A tryptophan on a strand of the target, an Immunity protein 63 domain-containing protein from Alphaproteobacteria, offers its broad ring to a nanobody binder. All structures and binding outcomes here are computer predictions, not measurements.

Target: MTESEQPTKADLDRSARALLAFLERNLHERLFDYPFGSSYPKNSCESVSLIHTYLLEEKYRLGNVRIIKGTNRRHEHHLWVMADDLIYDLTAHQFPSREPVIGALADKFLLDEYPDWSFETNRDFVDRDEVIALYRAGVIPF

Starting nanobody: QVQLVESGGGLVQAGGSLRLSCAASGSISDFYGIGWYRQAPGKQRELVAAISNKGSTDYADSVKGRFTLSRDNAKNTVYLQMNSLKPEDTAVYYCNVLFGGSYWGQGTQVTVSS

A model of the two together, with the target as the first chain:
Amino acid sequence: MTESEQPTKADLDRSARALLAFLERNLHERLFDYPFGSSYPKNSCESVSLIHTYLLEEKYRLGNVRIIKGTNRRHEHHLWVMADDLIYDLTAHQFPSREPVIGALADKFLLDEYPDWSFETNRDFVDRDEVIALYRAGVIPF
Amino acid sequence: QVQLVESGGGLVQAGGSLRLSCAASGSISDFYGIGWYRQAPGKQRELVAAISNKGSTDYADSVKGRFTLSRDNAKNTVYLQMNSLKPEDTAVYYCNVLFGGSYWGQGTQVTVSS
Repeated sequence: MTESEQPTKADLDRSARALLAFLERNLHERLFDYPFGSSYPKNSCESVSLIHTYLLEEKYRLGNVRIIKGTNRRHEHHLWVMADDLIYDLTAHQFPSREPVIGALADKFLLDEYPDWSFETNRDFVDRDEVIALYRAGVIPF
Repeated sequence: QVQLVESGGGLVQAGGSLRLSCAASGSISDFYGIGWYRQAPGKQRELVAAISNKGSTDYADSVKGRFTLSRDNAKNTVYLQMNSLKPEDTAVYYCNVLFGGSYWGQGTQVTVSS
């Protein structure tokens, strides 16, 4: 079902919020042990971006999900997700005065602080099959 | 402020080539990246290729190895070289800025006949 099954922005945002709530709950419930998950939202941008990407691809069959790897002036990296032209950053609140970014068309902080960016294509950091199994088992909501 | 105009589309037989142009009325260096998107009838618009303001490129798996991005800063233009075209590449192609909001033009039609 290709023509009538495309997700809306509202669908994508709702899924992102479900994942966000799970990531916060997982700090205490420890249902999914992913790299740097115990320090979420700090140090976990790569893990979270991969988890989010795998879930977008699995639930919605999207072919337009990209992980962005930005580098700041201190040579530190931050990773976030784009679905088509929508920005998702579920670890943005690691930064002072920031909230998670859910479905934004633009984000001035990311543009200003991480201007040296590339597409991240390495997906080895988090096992896709594990994420999908937990999603299908109802452990990771999306 | 910045207007992006797509050109270079057309009708081509499978296996053929086209070069699309994305010309900016302002300086491209004011944007962190330019993406080429395509939208076939009844399908969602998808990012097929992108280039950062420093020249880093990435491609959708469906076009990798066949499409090549380049930019000419002197002309404020980004080019999409499309080789080995297939009927499934048929779509309206759009260029737009990345991370700076959405400014969709009319696009340029690419039609690949078998």

Numbering runs sequentially along each chain, without an antibody scheme. Initially, binder Tyr32, Ser52, Leu98 and Phe99 contact that tryptophan, Trp117, while Leu47, Ala50 and Asp58 meet target Phe119. Mutations are always in the binder. Each variant is built on and compared with the reference, the best design so far.

## Variant 1

Is binding preserved, improved or reduced following K54G+G100T?

Result: Predicted to improve. In CDR2, Gly54 gives up lysine's faint contact with target Asp116. In CDR3, Thr100 still grazes target Leu105 and Ala106, and now Leu111 too. Binder Ser52 gains a hydrogen bond to Trp117's backbone, which may explain the improvement. Both mutations enter the reference.

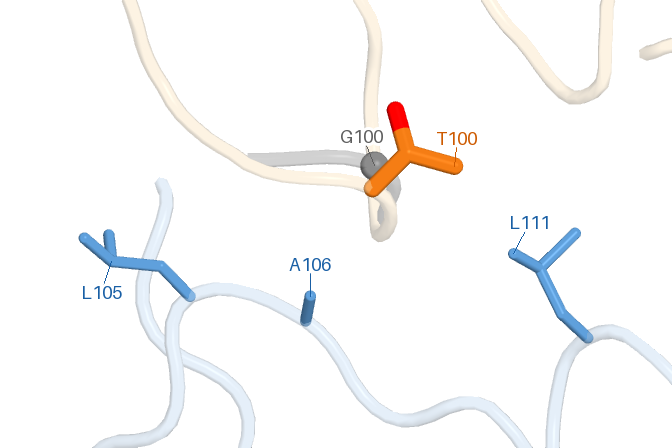
G100T beside target Leu105, Ala106 and Leu111, with the old side chain gray, the new orange and target residues blue. Dashes in these pictures mark polar contacts in a single prediction; some don't hold up in repeat predictions, and the text doesn't count them.

## Variant 2

What does I28L+S52T mean for binding?

Result: Greatly reduced predicted binding. No reliable binding arrangement emerges. CDR1's Ile28 has no lasting target contact, whereas Ser52 lies against Trp117 and bonds to its backbone. Threonine's extra methyl might not fit this pose, but neither mutation is isolated.

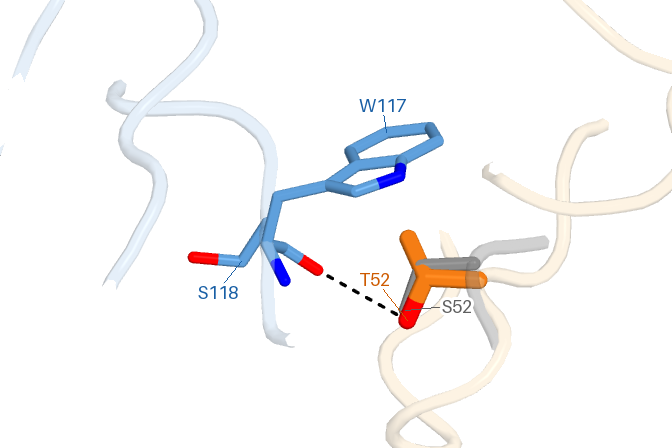
S52T beside target Trp117 and Ser118.

## Variant 3

Does S52T+T57I make a better or a worse binder?

Result: A far worse predicted binder. Its placement is uncertain. CDR2's Thr57 only brushes target Phe119, and a second failure involving S52T points suspicion at Thr52 in this reference.

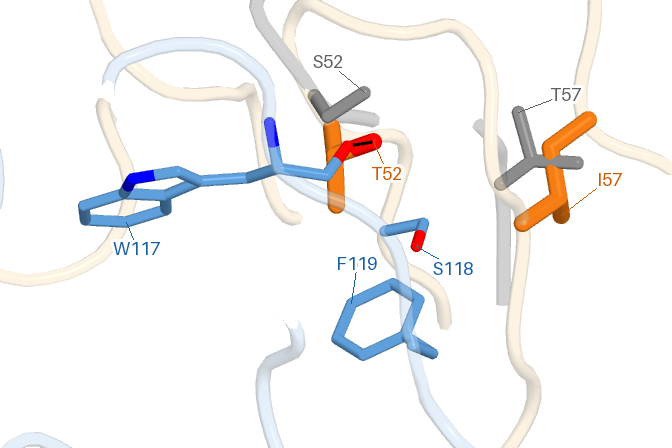
S52T+T57I beside target Trp117, Ser118 and Phe119.

## Variant 4

Is binding preserved, improved or reduced by D58Q+S102W?

Result: Predicted to fall sharply. The complex cannot be modelled reliably. In the reference, CDR2's Asp58 forms a salt bridge with target Arg66, and CDR3's Ser102 hydrogen-bonds to target Asp85. Losing either the charge or the hydroxyl could matter.

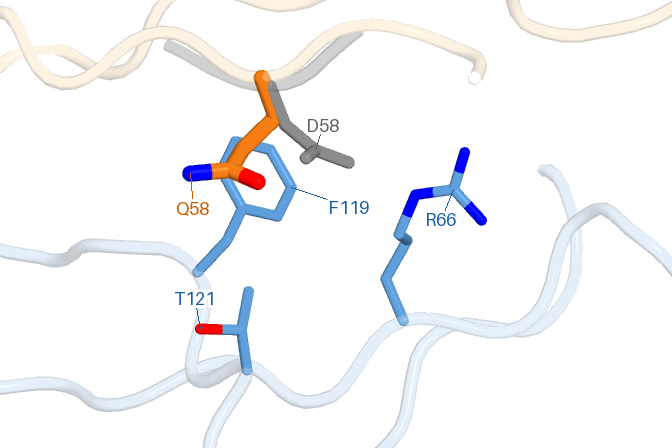
D58Q overlaid on the reference pose, beside target Arg66, Phe119 and Thr121.

## Variant 5

How does G33P+T57I affect binding?

Result: Much weaker predicted binding. No clear docking position appears. CDR1's Gly33 skims target Trp117, as Thr57 does Phe119. Proline restricts the backbone and might distort this loop.

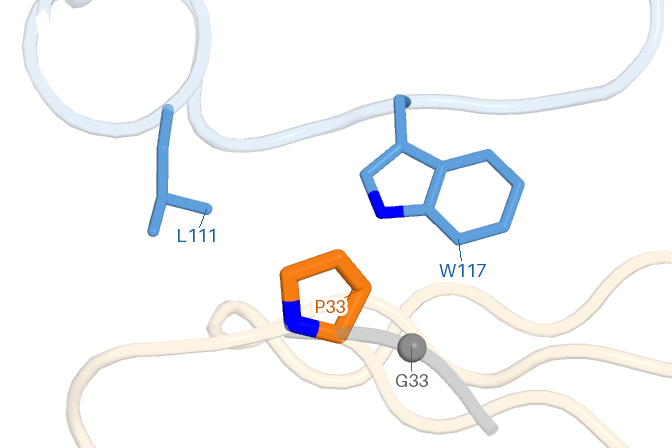
G33P beside target Leu111 and Trp117.

## Variant 6

Would I51Q+D58L give a better or a worse binder?

Result: Far worse, by prediction. The pose is unresolved. Glutamine puts a polar group at CDR2's Ile51, which only grazes target Trp117. Leucine cannot reproduce Asp58's salt bridge to Arg66, a possible cost.

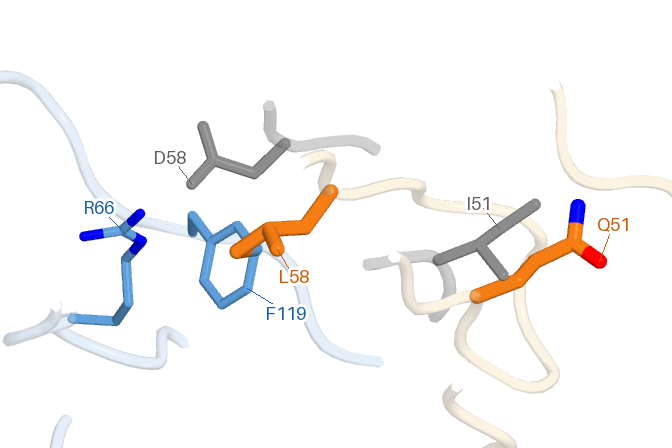
I51Q+D58L near target Arg66 and Phe119.

## Variant 7

Does T57G+F99L preserve, improve or reduce binding?

Result: Predicted to reduce it greatly. Phe99 contacts target Ile68, Met82, Ile87 and Trp117, with a backbone bond to Asp107. Leu99 meets only Trp80, Met82 and Ile87, and Gly57 leaves Phe119. Binder Ser52's bond to Trp117 also disappears. Leucine may cover this hydrophobic patch less well.

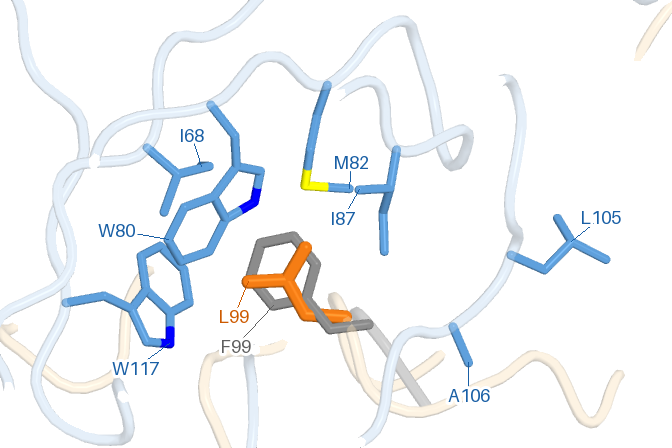
F99L among target Ile68, Trp80, Met82, Ile87 and Trp117.

## Variant 8

What follows for binding from D58W+F99V?

Result: A steep predicted decline. The model finds no convincing fit. Trp58 removes the charge facing target Arg66, and Val99 is probably too short to span phenylalanine's hydrophobic partners.

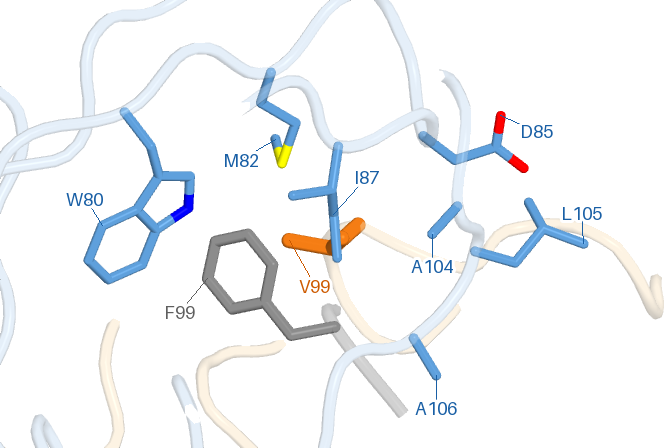
F99V overlaid on the reference pose, near target Trp80, Met82 and Ile87.

## Variant 9

Is the binder better or worse with S56I+F99W?

Result: Much worse in the prediction. Its orientation is unclear. CDR2's small Ser56 rests against target Ser118, where isoleucine adds nonpolar bulk. Smaller and larger replacements for Phe99 both fare badly, suggesting a shape preference, though each comes with another mutation.

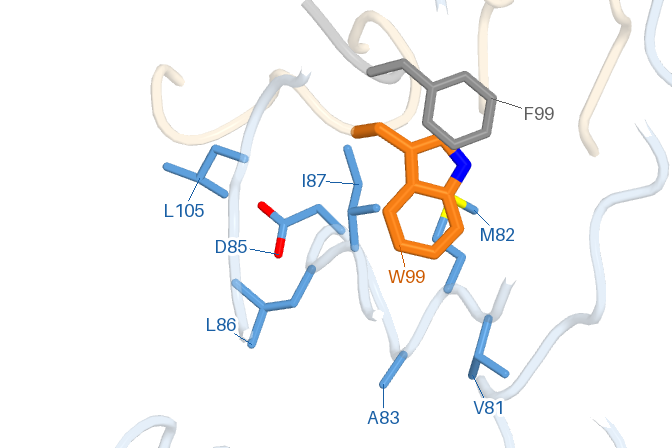
F99W overlaid on the reference pose, near target Met82, Asp85 and Ile87.

## Variant 10

Is binding preserved, improved or reduced after Y32R+D58F?

Result: Predicted to drop heavily. No dependable complex emerges. CDR1's Tyr32 nestles against target Leu111, Pro115 and Trp117, nonpolar surroundings that probably suit arginine poorly. Phe58 also forfeits the salt bridge.

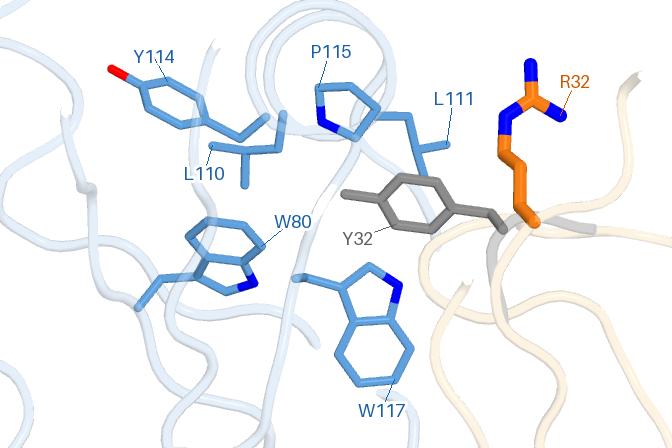
Y32R beside target Leu111, Tyr114, Pro115 and Trp117.

## Variant 11

What is the binding consequence of S52N+T100R?

Result: Severely reduced predicted binding. Docking is uncertain. Asparagine may not reproduce Ser52's bond to target Trp117, while Arg100 brings charge toward nonpolar Leu105, Ala106 and Leu111.

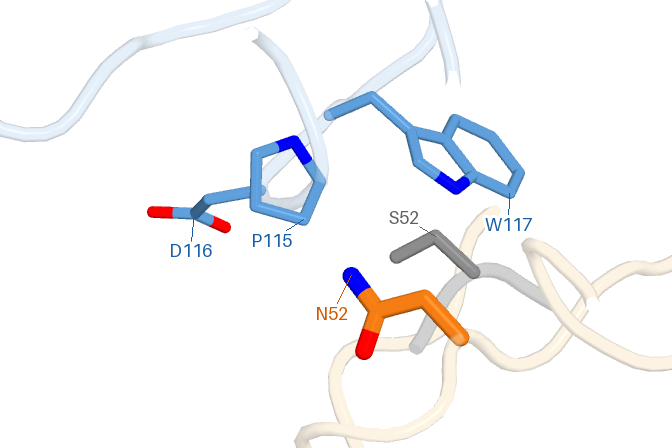
S52N beside target Pro115, Asp116 and Trp117.

## Variant 12

Does G33I+T57I yield a better or a worse binder?

Result: A better predicted binder. Ile33 lies against both target Trp117 and Phe119, plausibly filling space that glycine leaves empty. Ile57, like threonine, just skims Phe119.

The pose shifts. Binder Tyr37 reaches Asn64, Ser52 meets Phe119 and Asn53 bonds to Trp117's backbone, while Phe99 leaves Ile68, Met82 and Ile87. Both mutations carry forward, showing that T57I's earlier failures do not rule it out.

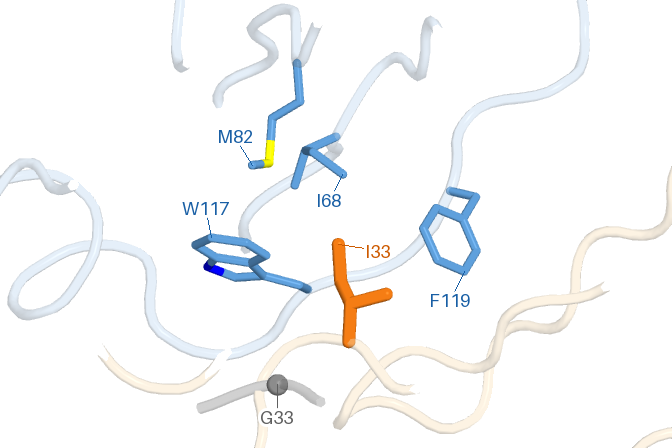
G33I among target Ile68, Met82, Trp117 and Phe119.

## Variant 13

With F31Y+L98G, is binding preserved, improved or reduced?

Result: Greatly reduced, by prediction. CDR1 position 31 makes no lasting target contact with either ring. In CDR3, Gly98 abandons leucine's contacts with target Met82 and Trp117, the likelier cause. Binder Tyr37 also loses Asn64.

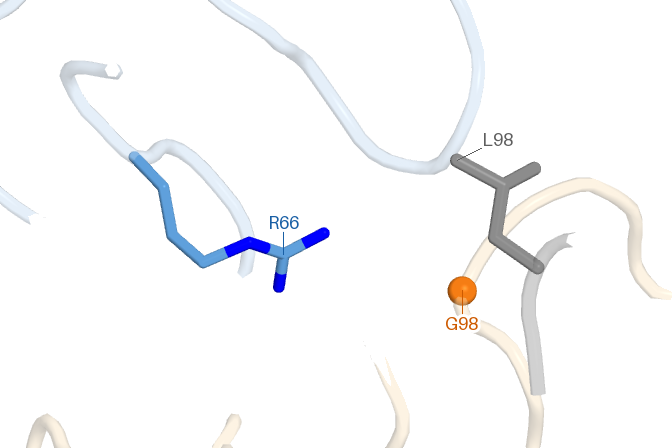
L98G near target Arg66, with the old binder overlaid on the new pose.

## Variant 14

How does binding respond to I34M+S52T?

Result: Enhanced predicted binding. Thr52 keeps serine's bond to target Trp117 and its contacts with Trp117 and Phe119, adding Ser118. CDR1 position 34 stays off the interface. Binder Ser102 and Trp104 gain bonds to Asp85, although Leu98 loses Met82.

Both mutations join the reference. The shifted pose or Met34 may explain why threonine now fits.

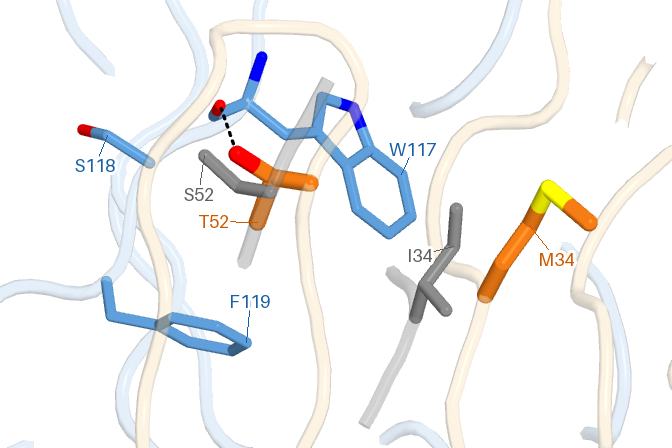
I34M+S52T, with target Trp117, Ser118 and Phe119.

## Variant 15

Will L98W+T100Y make the binder better or worse?

Result: Better, as predicted by the model. Leu98 contacts only target Trp117, whereas Trp98 also spans Met82, Asp85, Ile87 and Leu111 and hydrogen-bonds to Asp85's backbone. Tyr100 settles against Ala106 and Leu111, where threonine merely brushes Ala106. Binder Tyr37 bonds to Asn64, while Trp104 loses its Asp85 bond.

The larger rings probably cover this mostly nonpolar surface more fully. Both are kept.

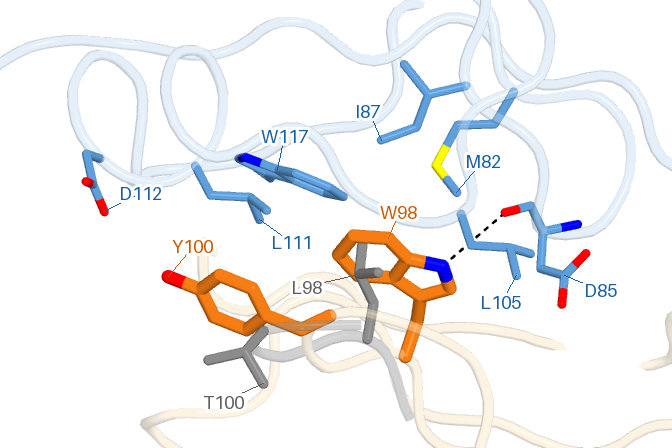
L98W+T100Y among target Met82, Asp85, Ile87, Leu111 and Trp117.

## Variant 16

Is binding preserved, improved or reduced following T52N+Y100G?

Result: Predicted to weaken drastically. The binder has no well-defined placement. Asparagine replaces the compact hydroxyl side chain against target Trp117, and glycine removes the ring against Ala106 and Leu111. Either could be responsible.

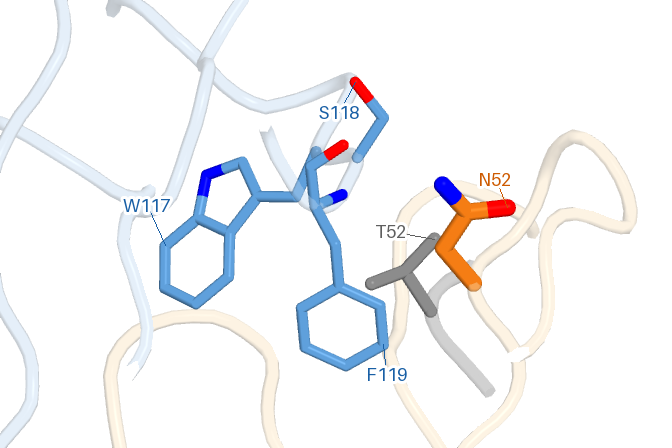
T52N beside target Trp117, Ser118 and Phe119.

## Variant 17

What does Y32F+I33F do to binding?

Result: Reduced predicted binding. Phe32 still meets target Leu111, Pro115 and Trp117, and Phe33 still meets Trp117 and Phe119. Binder Trp98 loses its packing against Asp85, but the contacts do not clearly explain the decline.

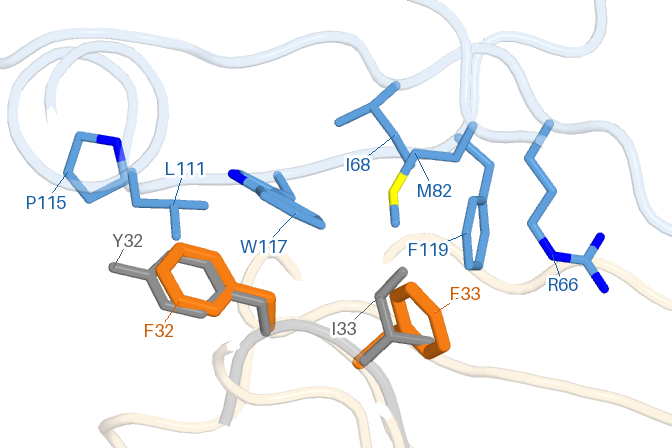
Y32F+I33F beside target Leu111, Pro115, Trp117 and Phe119.

## What the predictions favor

Variant 15 is the best overall, with far better predicted binding than the start and a confidently modelled interface. It carries G33I+I34M+S52T+K54G+T57I+L98W+G100Y.

Final nanobody: QVQLVESGGGLVQAGGSLRLSCAASGSISDFYIMGWYRQAPGKQRELVAAITNGGSIDYADSVKGRFTLSRDNAKNTVYLQMNSLKPEDTAVYYCNVWFYGSYWGQGTQVTVSS

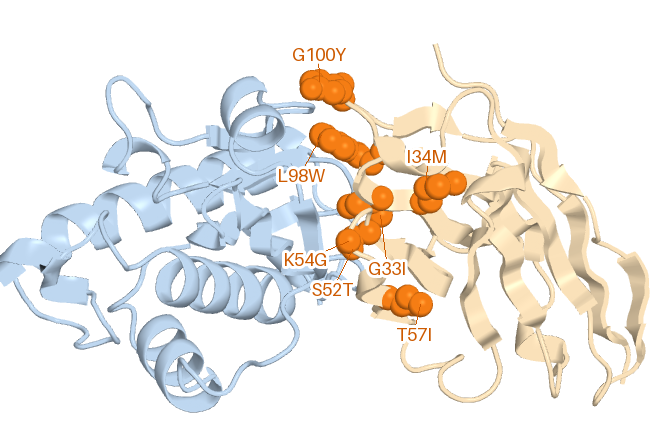
The final complex, with the target pale blue, the binder pale orange and side chains differing from the start as orange spheres.

The predictions favor enclosing target Trp117 and Phe119 with hydrophobic side chains: binder Tyr32 against the tryptophan and Ile33 against both rings. Large aromatics at binder positions 98 and 100 extend that cover to target Met82, Ile87, Ala106 and Leu111.

Position 52 favors a small hydroxyl side chain, serine or threonine depending on context. Together with Asn53, Gly54 and Ser56, it hydrogen-bonds to the target backbone between Pro115 and Phe119. Binder Tyr37 and Ser102 supply polar partners for target Asn64 and Asp85.

Mutations to avoid include arginine at 32 or 100, proline or phenylalanine at 33, asparagine at 52, and glycine at 98 or in place of Tyr100. Replacing Asp58 or Phe99 is also disfavored, though tested only before the pose shifts. Because every variant pairs two mutations, these preferences remain inferences.